# Fitting a helical minibinder to ATP synthase subunit s

The binder covers a mostly helical surface of mitochondrial ATP synthase subunit s from Bdelloidea. On this patch, alanines, a valine, a leucine and a tyrosine lie among polar and charged side chains.

Target sequence: MELAKYYLEQVRYDRKRAREIGPDRACTEWLLRCGGSVRFKHWGSFISNYNTIPTGASGQFHIEEIRAVNACITSEGFAYLDGLSHLKKIHLEKCDQVADSSFARCNKVKETLESITLIDLTQISDNGLAYLAGLKNLKQIDLARLPNVKNREAVMKLLKNELPQCTIIYNDEHPPAFELKEK

Starting binder: SDEIDLQMLELKAKAFRQIEEGNFDEEKIKKEYADLFKKRAEDSGESEEEVIEQFLENQRELKKMRQ

A model of the two together, with the target as the first chain:
Amino acid sequence: MELAKYYLEQVRYDRKRAREIGPDRACTEWLLRCGGSVRFKHWGSFISNYNTIPTGASGQFHIEEIRAVNACITSEGFAYLDGLSHLKKIHLEKCDQVADSSFARCNKVKETLESITLIDLTQISDNGLAYLAGLKNLKQIDLARLPNVKNREAVMKLLKNELPQCTIIYNDEHPPAFELKEK
Amino acid sequence: SDEIDLQMLELKAKAFRQIEEGNFDEEKIKKEYADLFKKRAEDSGESEEEVIEQFLENQRELKKMRQ
């Protein structure tokens, strides 16, 4: 078995699976198999262990927060955001395969997404950050250490103009997230 | 320059909204933003055609991804 083919199967969007088990469970499975974590609405803690995914019907649990630190997620996998109805926060840190098109796909959750944190993402450019301008419900954007962003001032001005009620912080001294552990 | 960079980012945000709404028109954008593409070409050293084609190709990729 070619490792690249197996890897691609783990990160790609499976539309049929998502329809069968619902968007919240499909997105949870994707994130956890790729090393990310989620917190459900009304829960106090993130889950990160694939074996701890709730066994009930998918309509009983709704993702409220996504936290991917050093996860092997890719831009294609952001298709799993489609259909999430309670997602409010996304934190992405040290995910080397996350590219600009990931943020184009965040439009699927524009009705609920309120906060996005982007730290140490090597592929993200000014163009990717421009896609955030369409997420009109954003209240908080935190950015740090994005080496492929070439004109920070232009990006900040665009986002402030398009999202005037959003708090936008671009500060490279943002502390690294602690790795999440199972509780 | 910073002003040209901002104007290009504003155009990209606008084009993305138009693609999401299903009303992106390549010819209308080329006509409306002809001066900006010219200024970008002067700033980058590329031809106007190269600047325009790179921009439009990026929008076509976003359009494909929309499905």

All structures and all shifts in binding described here come from computation, and none has been checked by experiment.

We compare each variant with the reference, the best design so far, and carry swaps forward only when they improve on it. The binder has 67 residues, and every residue numbered above 100 belongs to the target.

## Helix 1 and the target's nonpolar side chains

E10D shortens a glutamate in the binder's helix 1 that rests against the target's L158. The model says this swap greatly weakens the interface. D10 only grazes L158, and since the charge is unchanged, the lost reach is the likely cause.

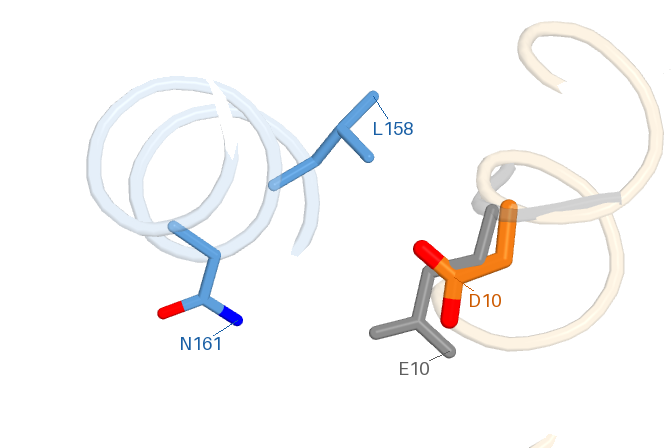
E10D near L158 and N161, with the old side chain gray, the new one orange and target residues blue. Throughout, dashed lines are the polar contacts of just the one model drawn; the description keeps to bonds found in a majority of the models.

A13I enlarges a helix 1 alanine that just brushes A130, A133 and L158. The binder bearing it is predicted to stick worse than the reference. I13 presses against all three, but K12 loses its hydrogen bond to N127 and E20 its packing with N107. The added bulk may nudge the helix out of place.

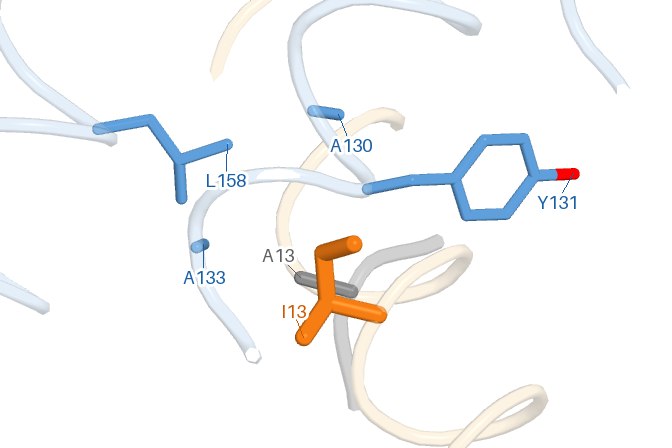
A13I beside the target's A130, Y131, A133 and L158.

L9Q puts an amide where a helix 1 leucine nestles among D126, A154 and V155. For binding the target, this is expected to make the variant far inferior to the reference. The model cannot place the binder reliably, perhaps because a polar group is costly to bury in this largely nonpolar spot.

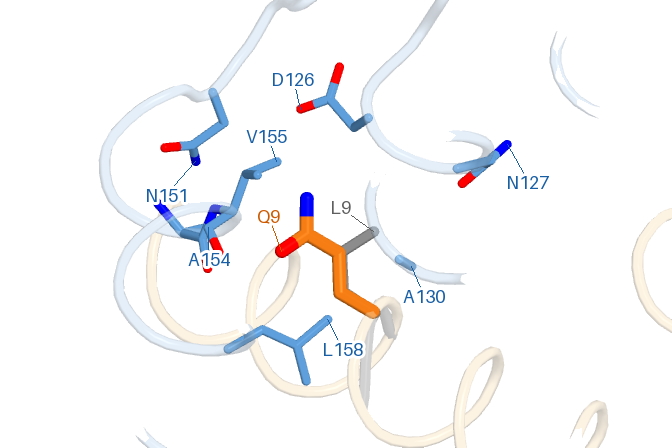
L9Q overlaid on the earlier pose, near the target's D126, A154 and V155.

D2N, E10A and L62V together alter a hydrogen bond partner of N151, the contact with L158, and a helix 3 contact with Y131. In this binder, the trio sharply reduces predicted binding. No dependable complex emerges. Trimming two packing side chains could be responsible, but the effects cannot be separated.

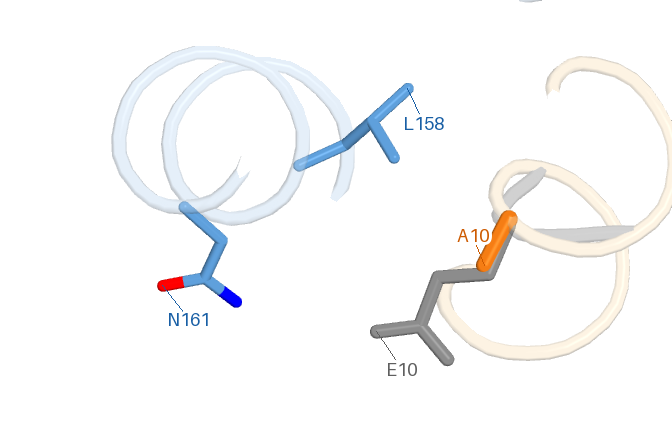
E10A overlaid on the earlier pose, near the target's L158 and N161.

F16Y adds a hydroxyl to the helix 1 ring lying against A104 and Y131. Once it is in the sequence, affinity is expected to be lower. Y16 keeps both contacts and hydrogen bonds to the backbone of A104, while E20 gains a salt bridge with K110. These contacts do not explain the loss, a reminder that extra bonds need not mean a better design.

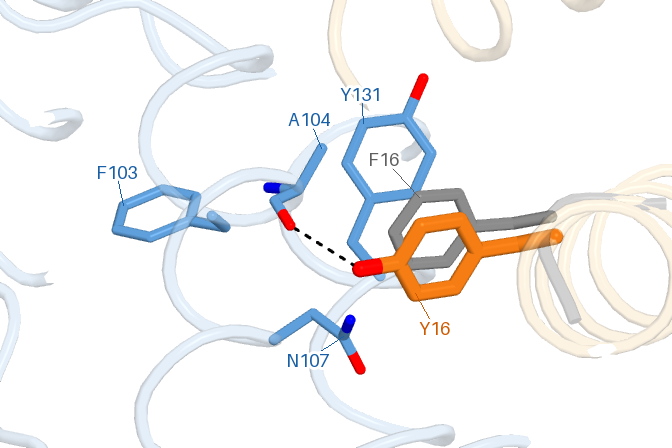
F16Y among the target's F103, A104, N107 and Y131.

D2E, L9A and F16D lengthen the partner of N151, cut back the leucine beside D126, A154 and V155, and replace the ring on A104 and Y131 with an acid. According to the model, the interface is much weaker. The binding arrangement becomes uncertain, plausibly because two large nonpolar side chains vanish at once.

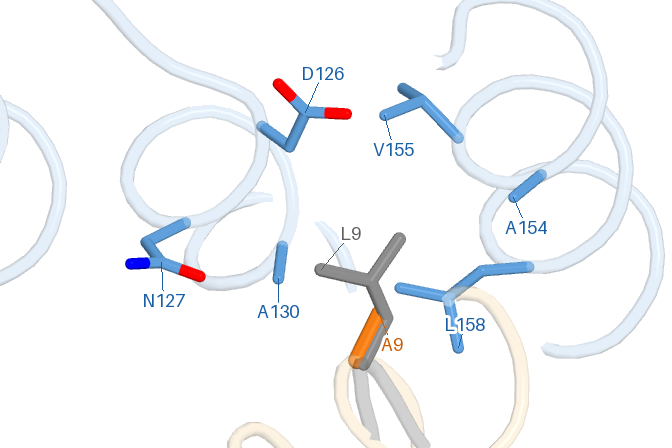
L9A overlaid on the earlier pose, near the target's D126, A154 and V155.

E10M trades the glutamate against L158 for a long, uncharged side chain. This variant is predicted to hold the target far less well than the reference. With no trustworthy placement, contacts cannot tell us why. Taken with E10D, the result suggests that both length and charge matter here.

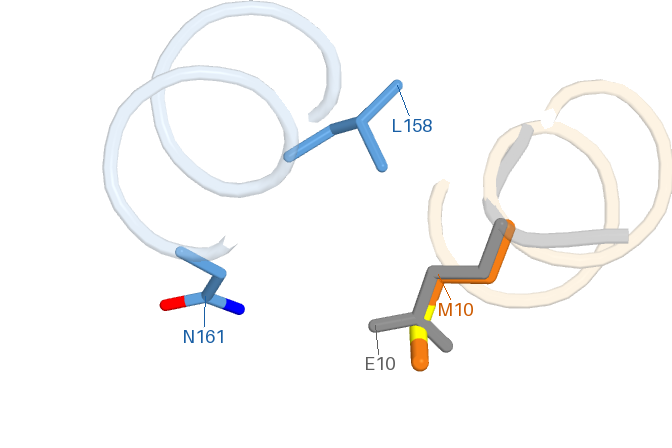
E10M beside the target's L158 and N161.

## The ends of helix 1 and the turns between

D2T changes the aspartate that hydrogen bonds to N151, in a target loop. In modelled binding, the variant is far superior to the reference. T2 keeps that bond and also fits against E153 and A154. Threonine offers both a hydroxyl and a methyl group, and removing a negative charge near E153 may help too. This variant becomes the reference.

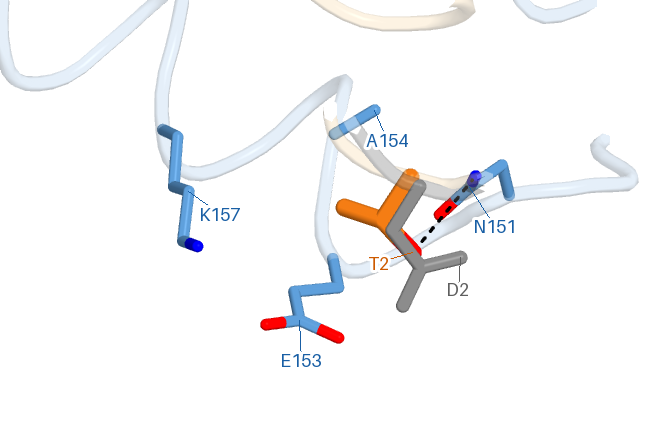
D2T near the target's N151, E153, A154 and K157.

F16L replaces the ring that now contacts A104, N107 and Y131. In this binder, the swap hardly alters predicted binding. L16 still meets A104 and Y131, L9 gains contact with A130, and R17 loses its salt bridge with E162. An aromatic ring seems dispensable here, but without a gain the reference keeps F16.

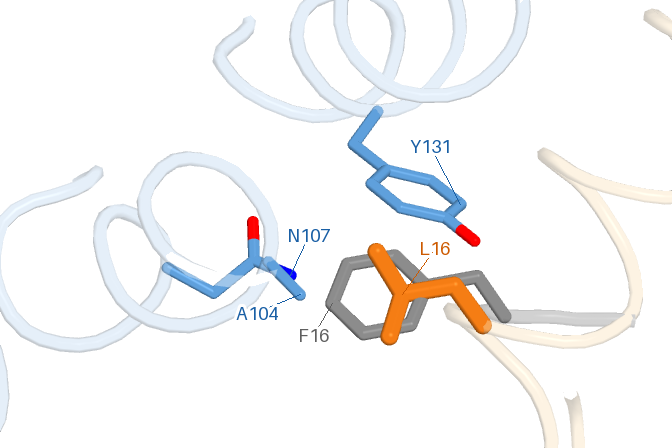
F16L beside the target's A104, N107 and Y131.

L6I, L9N and Q67E change the leucine on K157 and L158, the leucine among D126, A154 and V155, and a terminal residue with no lasting target contact. With these in place, affinity is expected to be much lower. The model finds no convincing fit. L9N is a natural suspect given L9Q, although it is not tested alone.

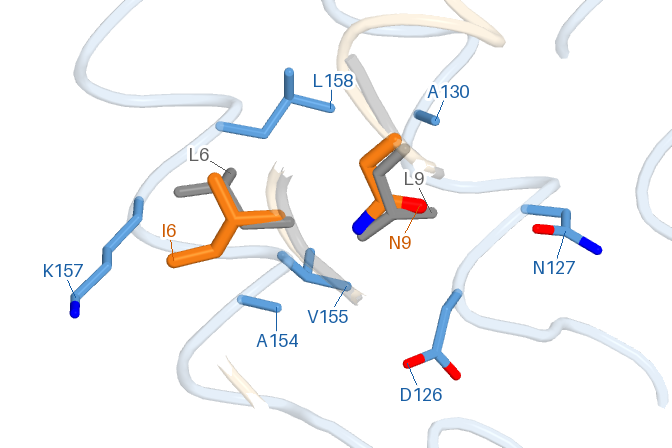
L9N and L6I overlaid on the earlier pose, near the target's D126, A154, V155, K157 and L158.

S1D, R17D and L62A affect a serine that skims N151, an arginine paired with E162 but close to the like-charged K136, and the helix 3 leucine on Y131. The model reports a greatly weakened interface. The binder's position is unresolved, though repulsion from E162 and lost packing on Y131 could both contribute.

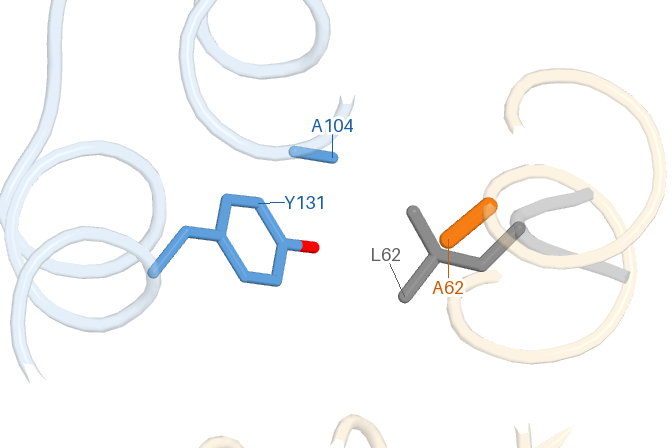
L62A overlaid on the earlier pose, near the target's A104 and Y131.

## Around the target's D126 and N127

D5Y puts a large ring in place of a helix 1 aspartate that touches N151 and hydrogen bonds to it. The binder bearing it is predicted to stick far worse than the reference. Y5 bonds to D126 instead and lies against D126, N151 and A154, while L6 gains contact with A154. The original bond to N151 may be worth more than the wider contact.

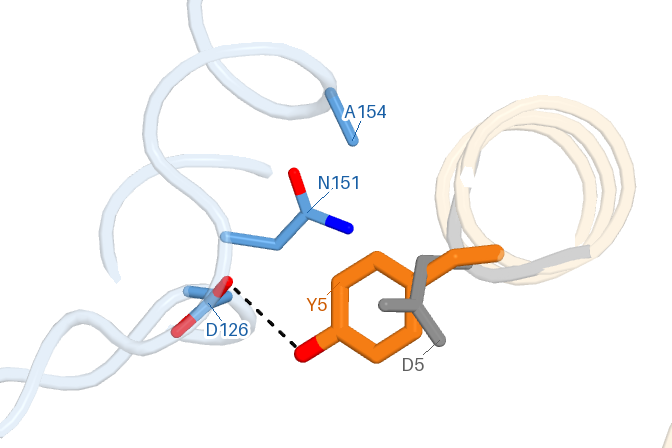
D5Y among the target's D126, N151 and A154.

K12V replaces a helix 1 lysine that leans on N127 and hydrogen bonds to it. As a partner for the target, the variant is computed to be superior to the reference. V12 gives up the bond but touches N127, A130 and Y131. Compact nonpolar packing probably outweighs a bond made by a flexible lysine. K12V joins D2T in the reference.

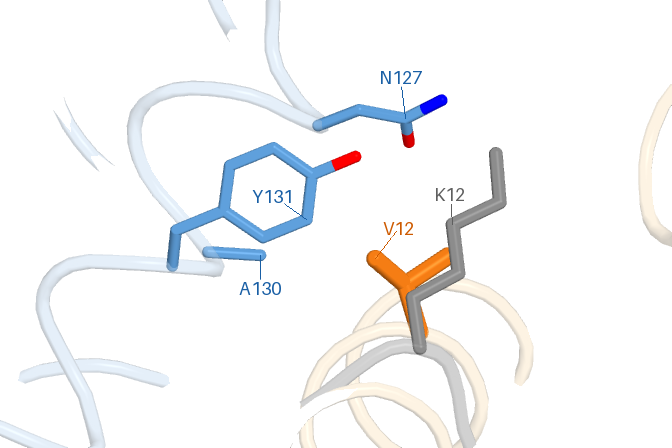
K12V beside the target's N127, A130 and Y131.

L9T installs a smaller, partly polar residue where leucine meets D126, A154 and V155. Here the swap reduces predicted binding. T9 makes only glancing contacts, although A13 now settles against L158. Threonine seems too short to fill the space that leucine occupies.

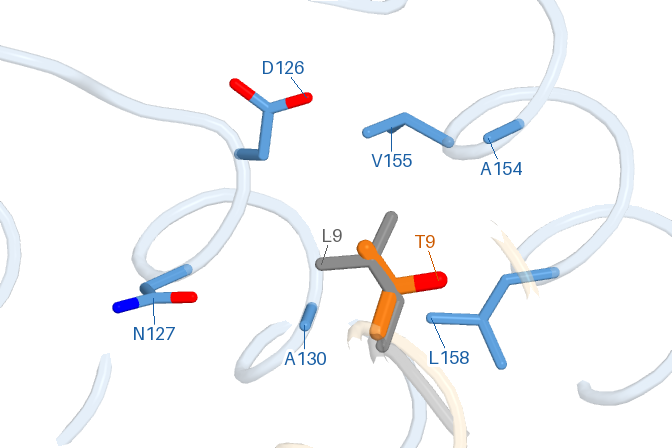
L9T near the target's D126, A130, A154, V155 and L158.

## Where helices 1 and 3 meet the target

F16L, E20L and R66F change the ring on A104 and Y131, the glutamate that touches and hydrogen bonds to N107, and a helix 3 arginine with no stable target contact. Once all three are present, affinity is predicted to be higher. L16 keeps both neighbours, L20 rests on N107 without the bond, and L9 gains A130. F66 lies against A104, R105 and K108, probably using the carbon stretches of the two basic side chains.

F16L alone was about neutral earlier, so the gain may come from the other swaps, but neither is isolated. All three enter the reference.

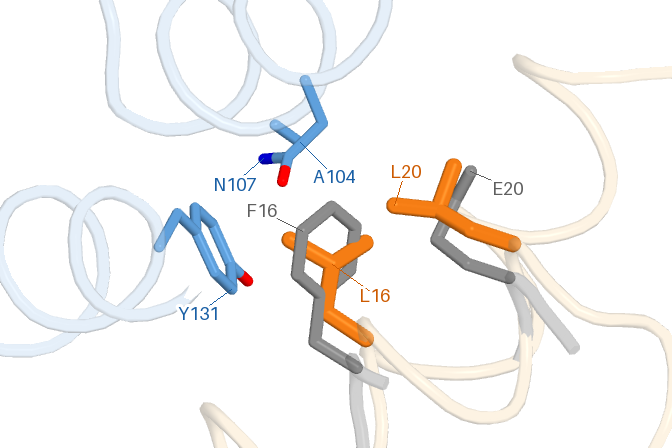
F16L and E20L beside the target's A104, N107 and Y131.

N58D turns a helix 3 amide that hydrogen bonds to Y131 into an acid. The model says the interface stays about as strong. D58 loses the bond and only brushes N127, suggesting that this bond contributes little. The reference keeps N58.

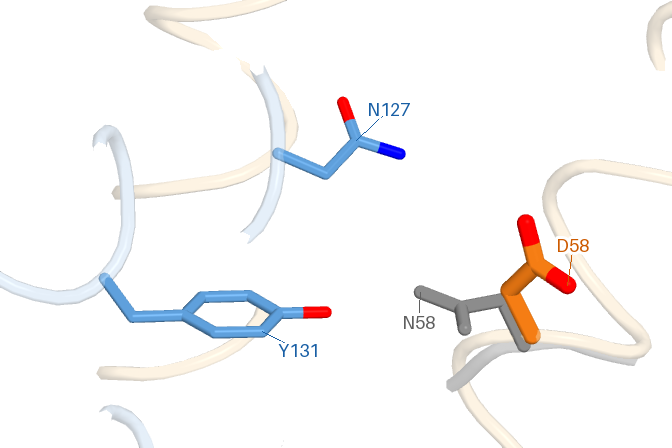
N58D near the target's N127 and Y131.

## Contacts with the target's Y131 and L158

E10D, L16Q and L62V shorten the glutamate on L158, make the residue on A104 and Y131 polar, and shrink the helix 3 leucine on Y131. The binder carrying them is expected to stick worse than the reference. D10 leaves L158 and sits near the like-charged E162, Q16 loses A104, and both Q16 and V62 still touch Y131.

Elsewhere, V12 shifts from N127 to A130, R17 regains its salt bridge with E162, L9 loses A130 and F66 loses R105. Looser packing and charge repulsion are plausible causes, in keeping with the earlier result for E10D.

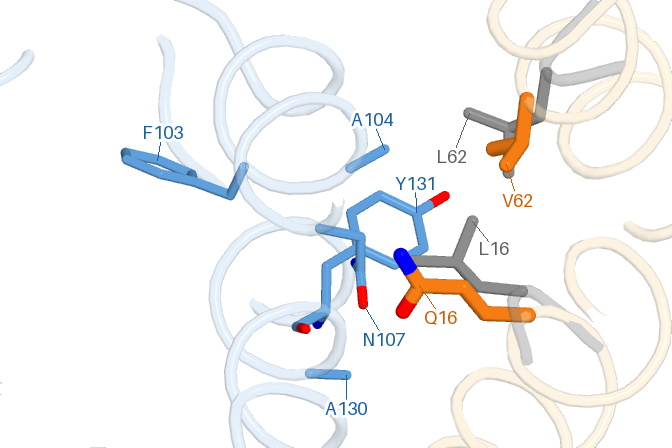
L16Q and L62V near the target's A104, N107, A130 and Y131.

L6F enlarges the helix 1 leucine lying along K157 and L158. In predicted binding, the variant is on par with the reference. F6 keeps both contacts and adds A154, while E3 forms a salt bridge with K157. The position apparently has room for a ring without profiting from it, so L6 stays.

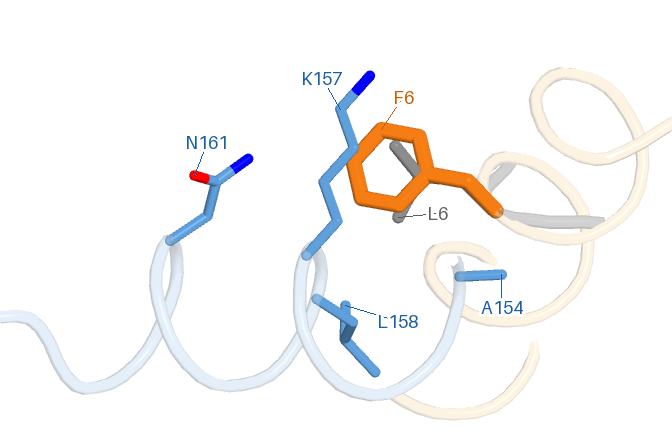
L6F beside the target's A154, K157, L158 and N161.

## The interface as a whole

The best design carries D2T, K12V, F16L, E20L and R66F. It is predicted to bind far better than the starting binder, and its interface is modelled with confidence.

Final binder: STEIDLQMLELVAKALRQILEGNFDEEKIKKEYADLFKKRAEDSGESEEEVIEQFLENQRELKKMFQ

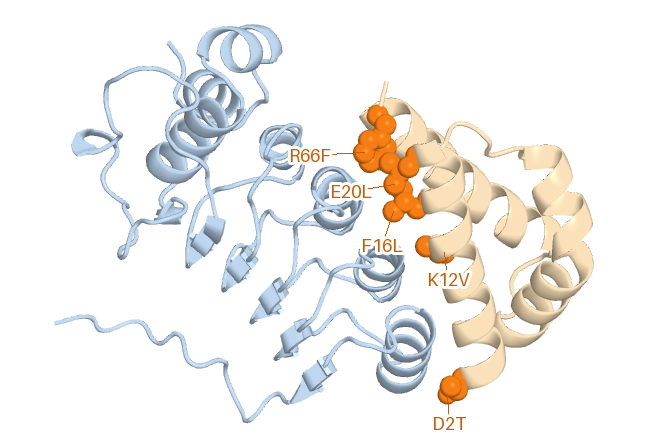
The final complex, with the target pale blue, the binder pale orange and side chains that differ from the start as orange spheres.

The predictions favor small hydrogen-bonding residues beside the target's N151: threonine at binder position 2 and aspartate at 5. Further along helix 1, they favor leucine at 9 against A154 and V155, glutamate at 10 reaching L158, valine at 12 and a small alanine at 13. Either leucine or phenylalanine serves at 6 and 16.

On helix 3, L62 covers the target's Y131 and M65 lies against S101 and R105, although neither is tested alone. Leucine at 20 and phenylalanine at 66 are favored as part of a combination that extends nonpolar contact toward N107 and K108.

The predictions argue against a small or polar residue at 9, a shorter or uncharged one at 10, isoleucine's bulk at 13, and tyrosine at 5 or 16. Overall, they favor well-fitted nonpolar contacts that leave the hydrogen bonds to N151 in place.